Scientist: A tryptophan sits on a strand of bacterial Vsr, a DNA mismatch repair protein, in a site ringed by loops and charged helices. What suits a nanobody binding there?

Target: MSRQNSRDTAPEVAVRRLLYATGLRYRVNVPVPGMPRRTIDIVFPKAKIAVFLDGCFWHGCPEHATQPKANAEWWRAKLDKNIARDQETTEHLREAGWMVLRYWEHEVPAAVAEDVRSTILRQRSGK

Starting nanobody: QVQLVESGGGLVQPGRSLRLSCAASGYTPNSNSMAWYRQAPGKQRELVASILIVGKTKYADSVKGRFTISRDNGKNTVYLQMNSLKPEDTAVYYCNVPPASYWGQGTQVTVSS

Folding the sequences together gives this model.
């Protein structure tokens, strides 16, 4: 199968580019406070908003999750562990006062970026 | 922590309507999407509809034009309006929010003459 003549574009990069174009500034791949081996994909520090873009294969996407037939128990356990980590991380951040937004990688990047932007703007209105 | 409570299911005749509700607690206002899934006996769970905070929606092809998802962020509730119901819509309907571990208990919808 031949490769297309263009740079590969990840859904995360597409979301970041759209957010940047709106004038919003963010940090990427920031360690979770109190869980330094876990990272937040996109962070708005002043607003205390954490954004995760979850890959469908490893995070239990209800629409796209598949697992290899070989070593099925090992793969199931790995998937369950990732799902549990996602829940733990989300709860930890919320307890620390963060707003946590999670999206599937299969979501349309423009819709994700607009959802994030709208959430930040609603928070800035303070009401 | 997160609790999801579905309601509004029941037994109805083909061609009739039902409205499902899912009330979420412990997760809002930072829910970025809410979704309805359904599972018929002996089948895998499938997406029915999803909605983002800004109102962007997605539907399974089998329900487009008949089902409408909506949300009330003030009440932290998502709704599924199901019109023109068919026997093939018979299933337990589940509410879900990310991450994938947050599911409600489900509400039974049965469409039968």

Colleague: Every structure and outcome here comes from a computational model, so the effects are plausible but untested. Numbering runs sequentially along each chain, not by an antibody scheme. Each step mutates the baseline, the best nanobody so far.

Scientist: What does p.Asn32Ala + p.Val54Thr do?

Colleague: The modelled interaction gets weaker. Asn32 in CDR1 had hydrogen-bonded to the backbone of target Arg102, while Val54 in CDR2 lay against target Glu114 and Asp115. The variant has no reliable pose, so the cause is unclear.

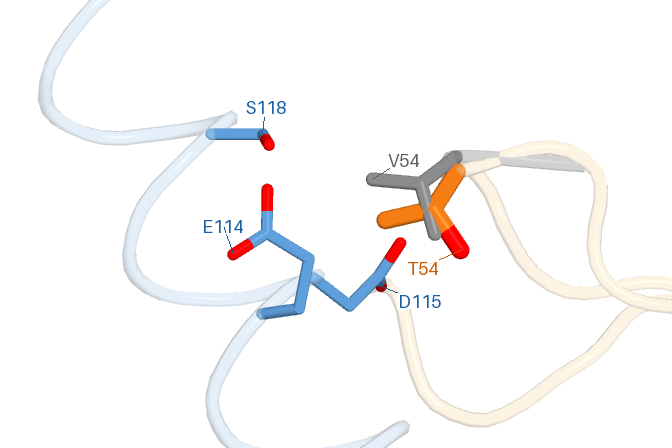
The p.Val54Thr mutation, overlaid on the earlier pose near target Glu114 and Asp115, with the old side chain gray, the new one orange and target residues blue. Only one of the repeated predictions is pictured each time, with dashes for its possible hydrogen bonds; the text goes by what most predictions agree on, which may be fewer bonds.

Scientist: And p.Pro29Phe + p.Asn32Ala?

Colleague: That is predicted to be beneficial and becomes the baseline. Ala32 trades the hydrogen bond for packing against target Leu101 and Tyr103, a nonpolar patch that may suit a methyl group. Position 29 has no consistent target contact before or after, but could reshape CDR1, so the credit can't be divided.

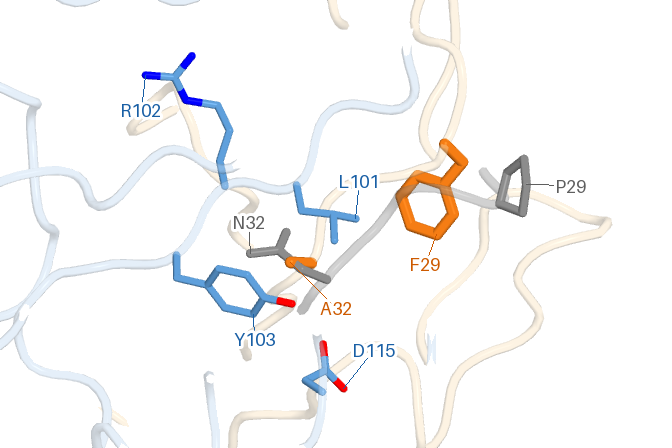
The p.Pro29Phe + p.Asn32Ala mutations, with target Leu101, Arg102 and Tyr103.

Scientist: What about p.Ser101Leu in CDR3?

Colleague: It is less likely to bind, by the model, and is dropped. Serine donated a hydrogen bond to the backbone of target Gly60. Leucine reaches target Ile83 instead, which apparently doesn't repay losing the hydroxyl.

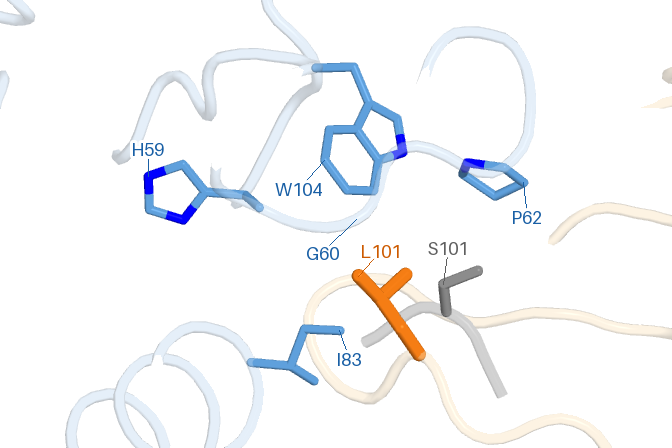
The p.Ser101Leu mutation, with target Gly60, Pro62 and Ile83.

Scientist: How does p.Tyr27Trp fare?

Colleague: The modelled interaction gets stronger, so it is carried forward. In CDR1, tyrosine both hydrogen-bonded to and lay against target Arg94. Tryptophan keeps only the packing, but its broader ring may cover arginine better. Elsewhere, binder Lys58 gains a salt bridge to target Glu63, and binder Ser101 now bonds to target Gln87.

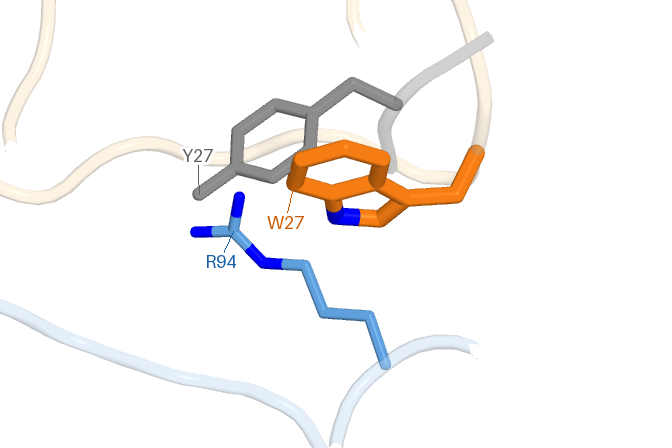
The p.Tyr27Trp mutation beside target Arg94, with the old binder overlaid on the new pose.

Scientist: What follows from p.Phe29Val + p.Tyr102Trp?

Colleague: They are predicted to destabilize the complex severely, and no dependable pose emerges. Tyr102 in CDR3 rested on target Gln87 and hydrogen-bonded to target Glu91, a bond tryptophan may be unable to reproduce. Phe29 lacked a lasting target contact, but might support its loop.

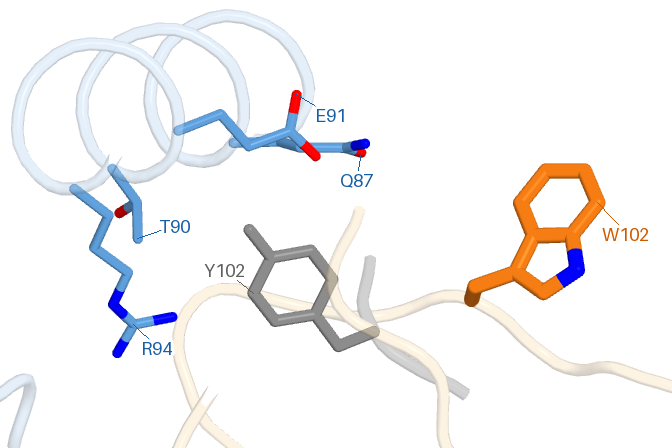
The p.Tyr102Trp mutation, overlaid on the earlier pose near target Gln87 and Glu91.

Scientist: And p.Lys56Met + p.Ala100Leu?

Colleague: The pair is predicted to be roughly neutral, and the baseline stays. In CDR2, Met56 packs against target Ala111, which lysine only grazed. In CDR3, Ala100 nestled among target Gly60, Ile83 and Trp104, whereas leucine meets target Asp86, Gln87, Thr90 and Arg102. The pose moves and binder Ala32 loses its packing, so gains and losses may cancel.

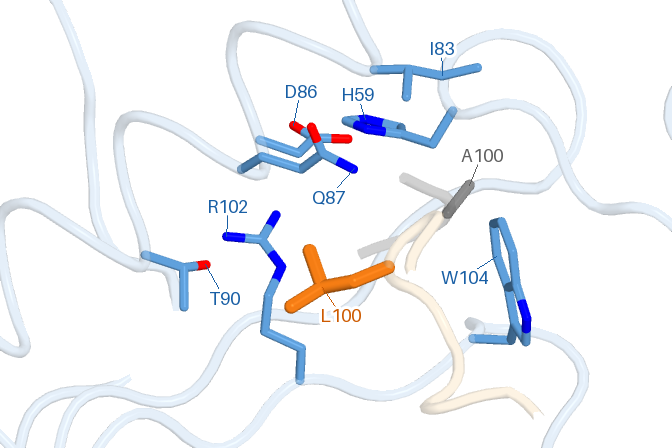
The p.Ala100Leu mutation, with target Ile83, Asp86, Gln87, Thr90, Arg102 and Trp104.

Scientist: What does p.Ser101Leu do on this baseline?

Colleague: The modelled interaction gets much weaker. Serine's bond to target Gln87 goes, and leucine only brushes target Ile83. The nanobody shifts, taking its Ala32 off target Leu101 and Tyr103, so a local misfit seems to spread across the interface.

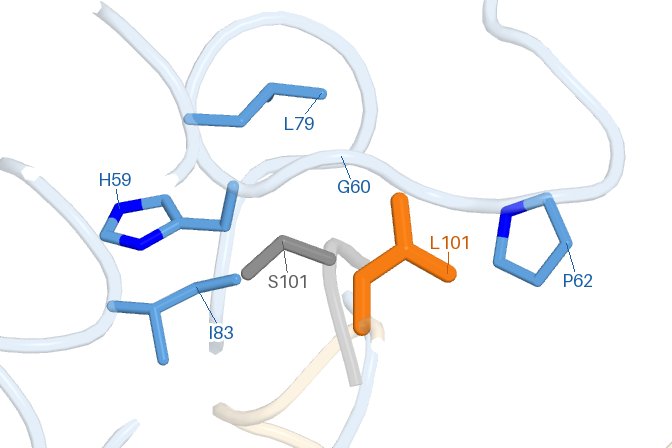
The p.Ser101Leu mutation near target Pro62 and Ile83, with the old binder overlaid on the new pose.

Scientist: How about p.Trp27Ile + p.Val54Ala?

Colleague: By the model, that variant is far less likely to bind. Trp27 covered target Arg94, and Val54 leaned on target Glu114 and Asp115. Both replacements offer less surface, but with no trustworthy pose that explanation is tentative.

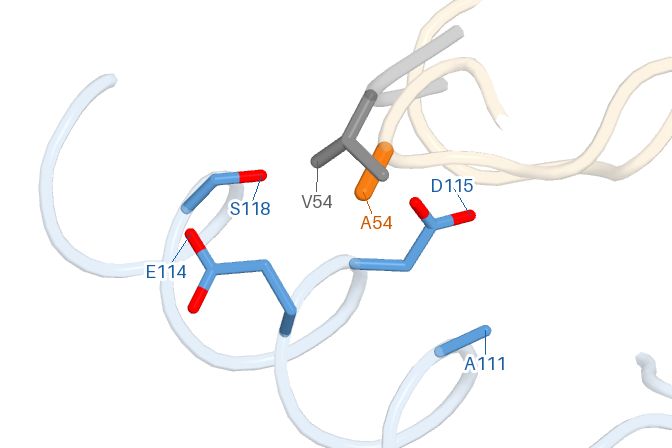
The p.Val54Ala mutation, overlaid on the earlier pose near target Glu114 and Asp115.

Scientist: And p.Asn30Arg + p.Ala32Ser, both in CDR1?

Colleague: They are predicted to be strongly deleterious, leaving the pose unresolved. Asn30 skimmed target Leu101, and Ala32 sat against target Leu101 and Tyr103. Serine may be too polar for that patch, or arginine may be repelled by nearby target arginines.

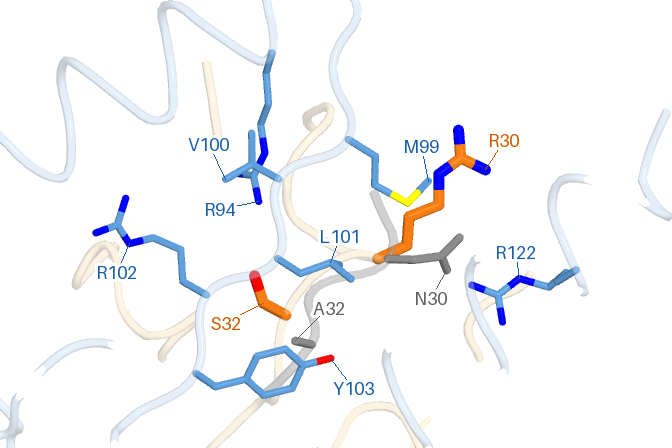
The p.Asn30Arg + p.Ala32Ser mutations, overlaid on the earlier pose near target Arg94, Leu101, Tyr103 and Arg122.

Scientist: What happens with p.Ser33Leu + p.Lys56Ser?

Colleague: These are predicted to stabilize the complex, and both join the baseline. Ser33 in CDR1 hardly reached target Glu107, while leucine packs against the site's tryptophan, target Trp104. Position 56 only grazes target Ala111 either way. The new hydrophobic contact is a plausible explanation, though neither mutation is isolated.

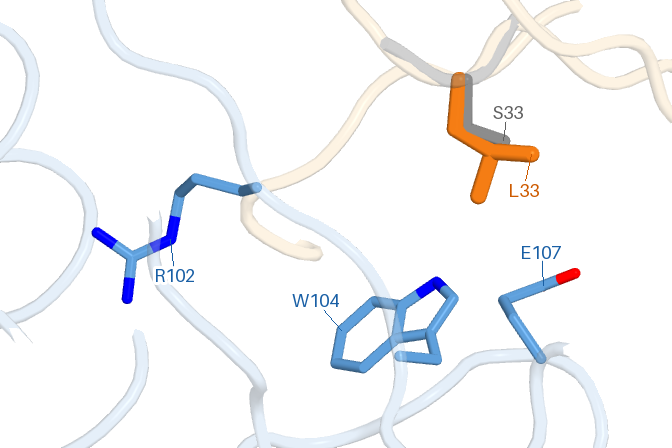
The p.Ser33Leu mutation, with target Arg102, Trp104 and Glu107.

Scientist: What about p.Trp27Tyr + p.Ser101Leu?

Colleague: The modelled interaction weakens. Tyr27 doesn't hold the contact tryptophan made with target Arg94. Leu101 of the binder finds target Ile83 and Ala84 but gives up serine's bond to target Gln87, and neighboring binder Tyr102 loses its bond to target Glu91.

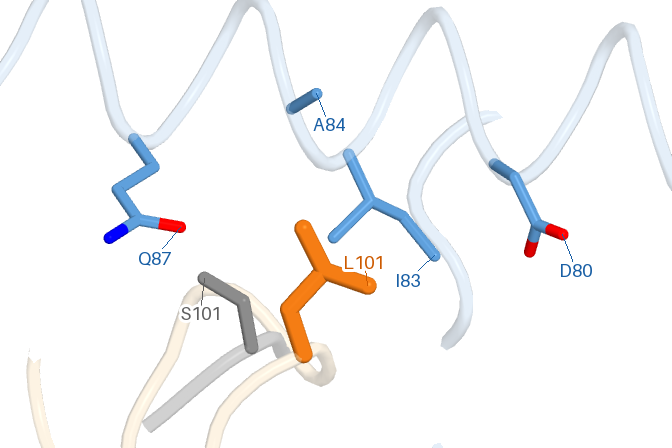
The p.Ser101Leu mutation, with target Ile83, Ala84 and Gln87.

Scientist: And p.Ala100Gly + p.Ser101Leu?

Colleague: That pair is predicted to be deleterious. Without alanine's methyl, Gly100 only skims target His59, Ile83 and Trp104. The leucine rests on target Pro62 and Ile83, but the bonds to target Gln87 and Glu91 go. Extra nonpolar contact seems a poor trade for them.

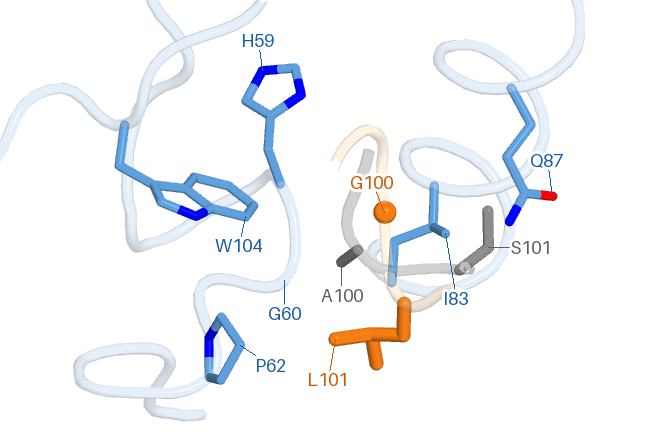
The p.Ala100Gly + p.Ser101Leu mutations, with target Pro62, Ile83, Gln87 and Trp104.

Scientist: What does p.Ala100Ser do alone?

Colleague: The model makes it less likely to bind. Serine hydrogen-bonds to the backbone of target Gly60 and touches target Pro62 and Trp104, but leaves target Ile83. Binder Lys58 also loses a bond to target His106. Stripping water from a hydroxyl here may cost more than the new bond returns.

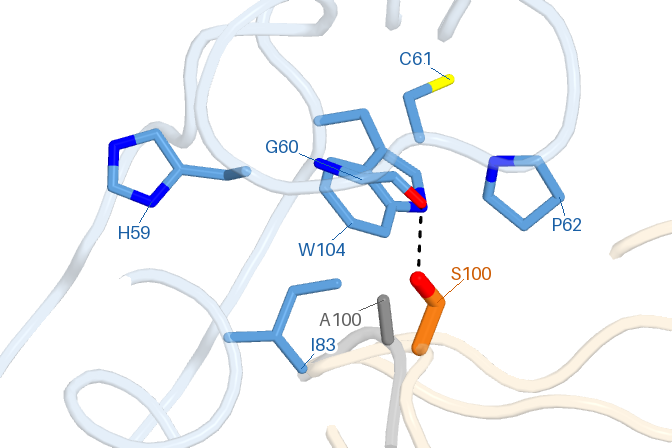
The p.Ala100Ser mutation, with target Gly60, Pro62, Ile83 and Trp104.

Scientist: How does p.Pro98Glu + p.Ala100Gly fare?

Colleague: A large destabilization is predicted, with no credible pose. Both original CDR3 residues lay against target Trp104. The mutations put a charge beside that ring, remove a methyl and probably loosen the loop.

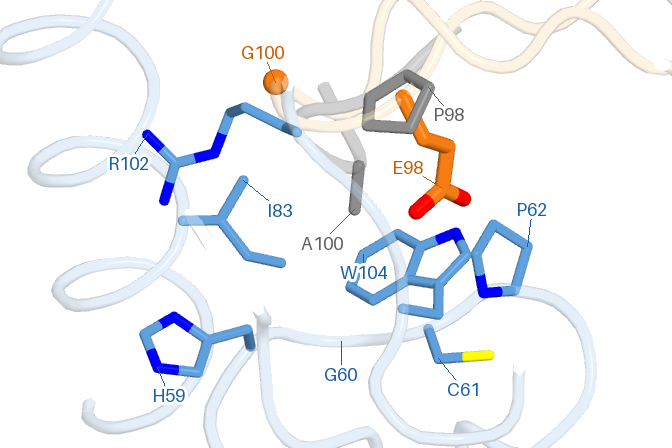
The p.Pro98Glu + p.Ala100Gly mutations, overlaid on the earlier pose near target Gly60, Ile83 and Trp104.

Scientist: And p.Val54Thr + p.Pro98Glu?

Colleague: The modelled interaction gets far weaker. Val54 held target Asp115 through packing and a backbone hydrogen bond, and Pro98 met target Trp104. The model can't place this variant reliably, so contacts don't say which mutation matters.

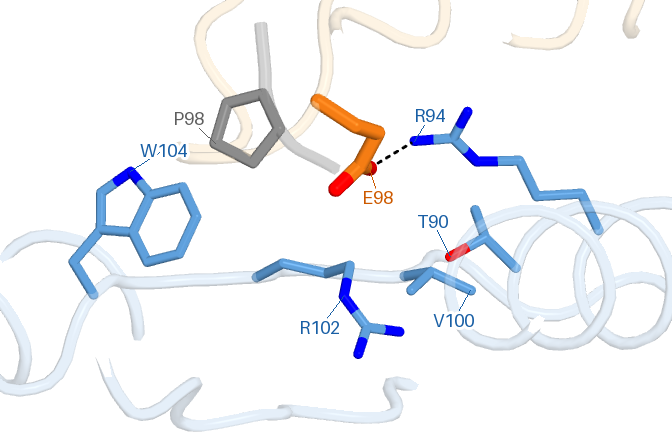
The p.Pro98Glu mutation, with target Arg102 and Trp104.

Scientist: What about p.Val54Thr + p.Ala100Gly?

Colleague: It is predicted to be deleterious. Threonine keeps valine's contacts with target Asp115 and adds a hydrogen bond, but Gly100 only brushes the residues alanine packed against, and binder Lys58 loses target His106. The missing methyl may be responsible, though threonine isn't cleared.

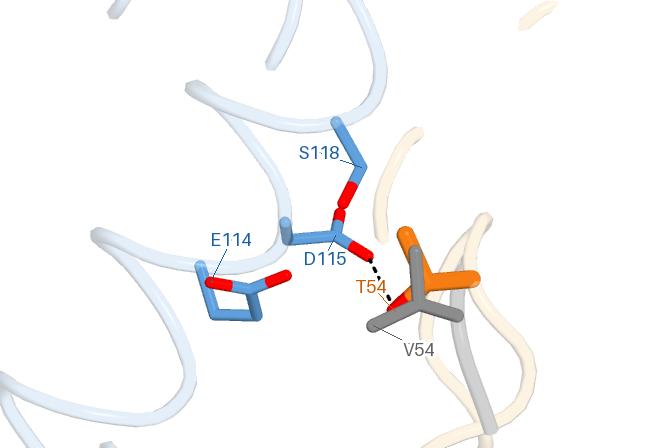
The p.Val54Thr mutation, with target Glu114, Asp115 and Ser118.

Scientist: And p.Pro98Glu alone?

Colleague: It is much less likely to bind, by the model, and yields no reliable pose. This mutation could by itself explain both pairs containing it. Proline probably provides a rigid loop and a nonpolar face for target Trp104, and glutamate offers neither.

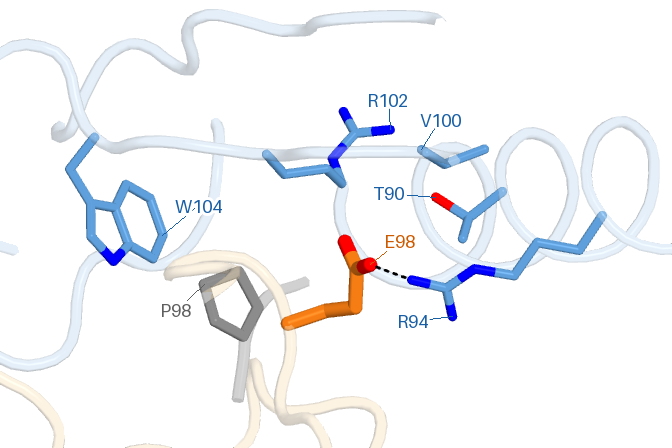
The p.Pro98Glu mutation, with target Thr90, Arg102 and Trp104.

Scientist: Which design comes out best overall?

Colleague: The one carrying p.Tyr27Trp + p.Pro29Phe + p.Asn32Ala + p.Ser33Leu + p.Lys56Ser. It is far more likely to bind than the start, by the model, although its interface is predicted with only moderate confidence.

Final nanobody: QVQLVESGGGLVQPGRSLRLSCAASGWTFNSALMAWYRQAPGKQRELVASILIVGSTKYADSVKGRFTISRDNGKNTVYLQMNSLKPEDTAVYYCNVPPASYWGQGTQVTVSS

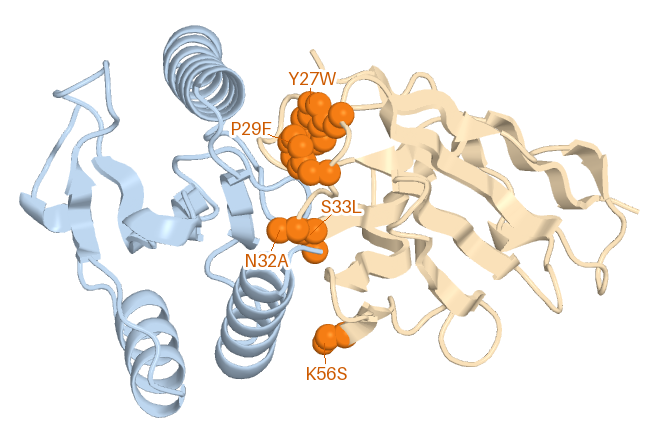
The whole final complex, with the target pale blue, the binder pale orange and side chains that differ from the start as orange spheres.

Scientist: So what does this target want from a binder?

Colleague: The predictions favor nonpolar packing around target Trp104, from binder Leu33, Pro98 and Ala100, with little binder Ala32 against target Leu101 and Tyr103. They favor aromatic rings on target Arg94, where both Trp27 and Phe29 of the binder finally rest.

Polar contacts surround that core. Binder Ser101 and Tyr102 bond to target Gln87 and Glu91, the backbone of binder Ile53 and Val54 holds target Asp115, and binder Lys58 pairs with target Glu63 and Glu107.

The clearest things to avoid in the binder are glutamate at 98, serine at 100 and leucine at 101. Glycine at 100 and replacements for Val54 also look unfavorable, but appear only alongside other mutations.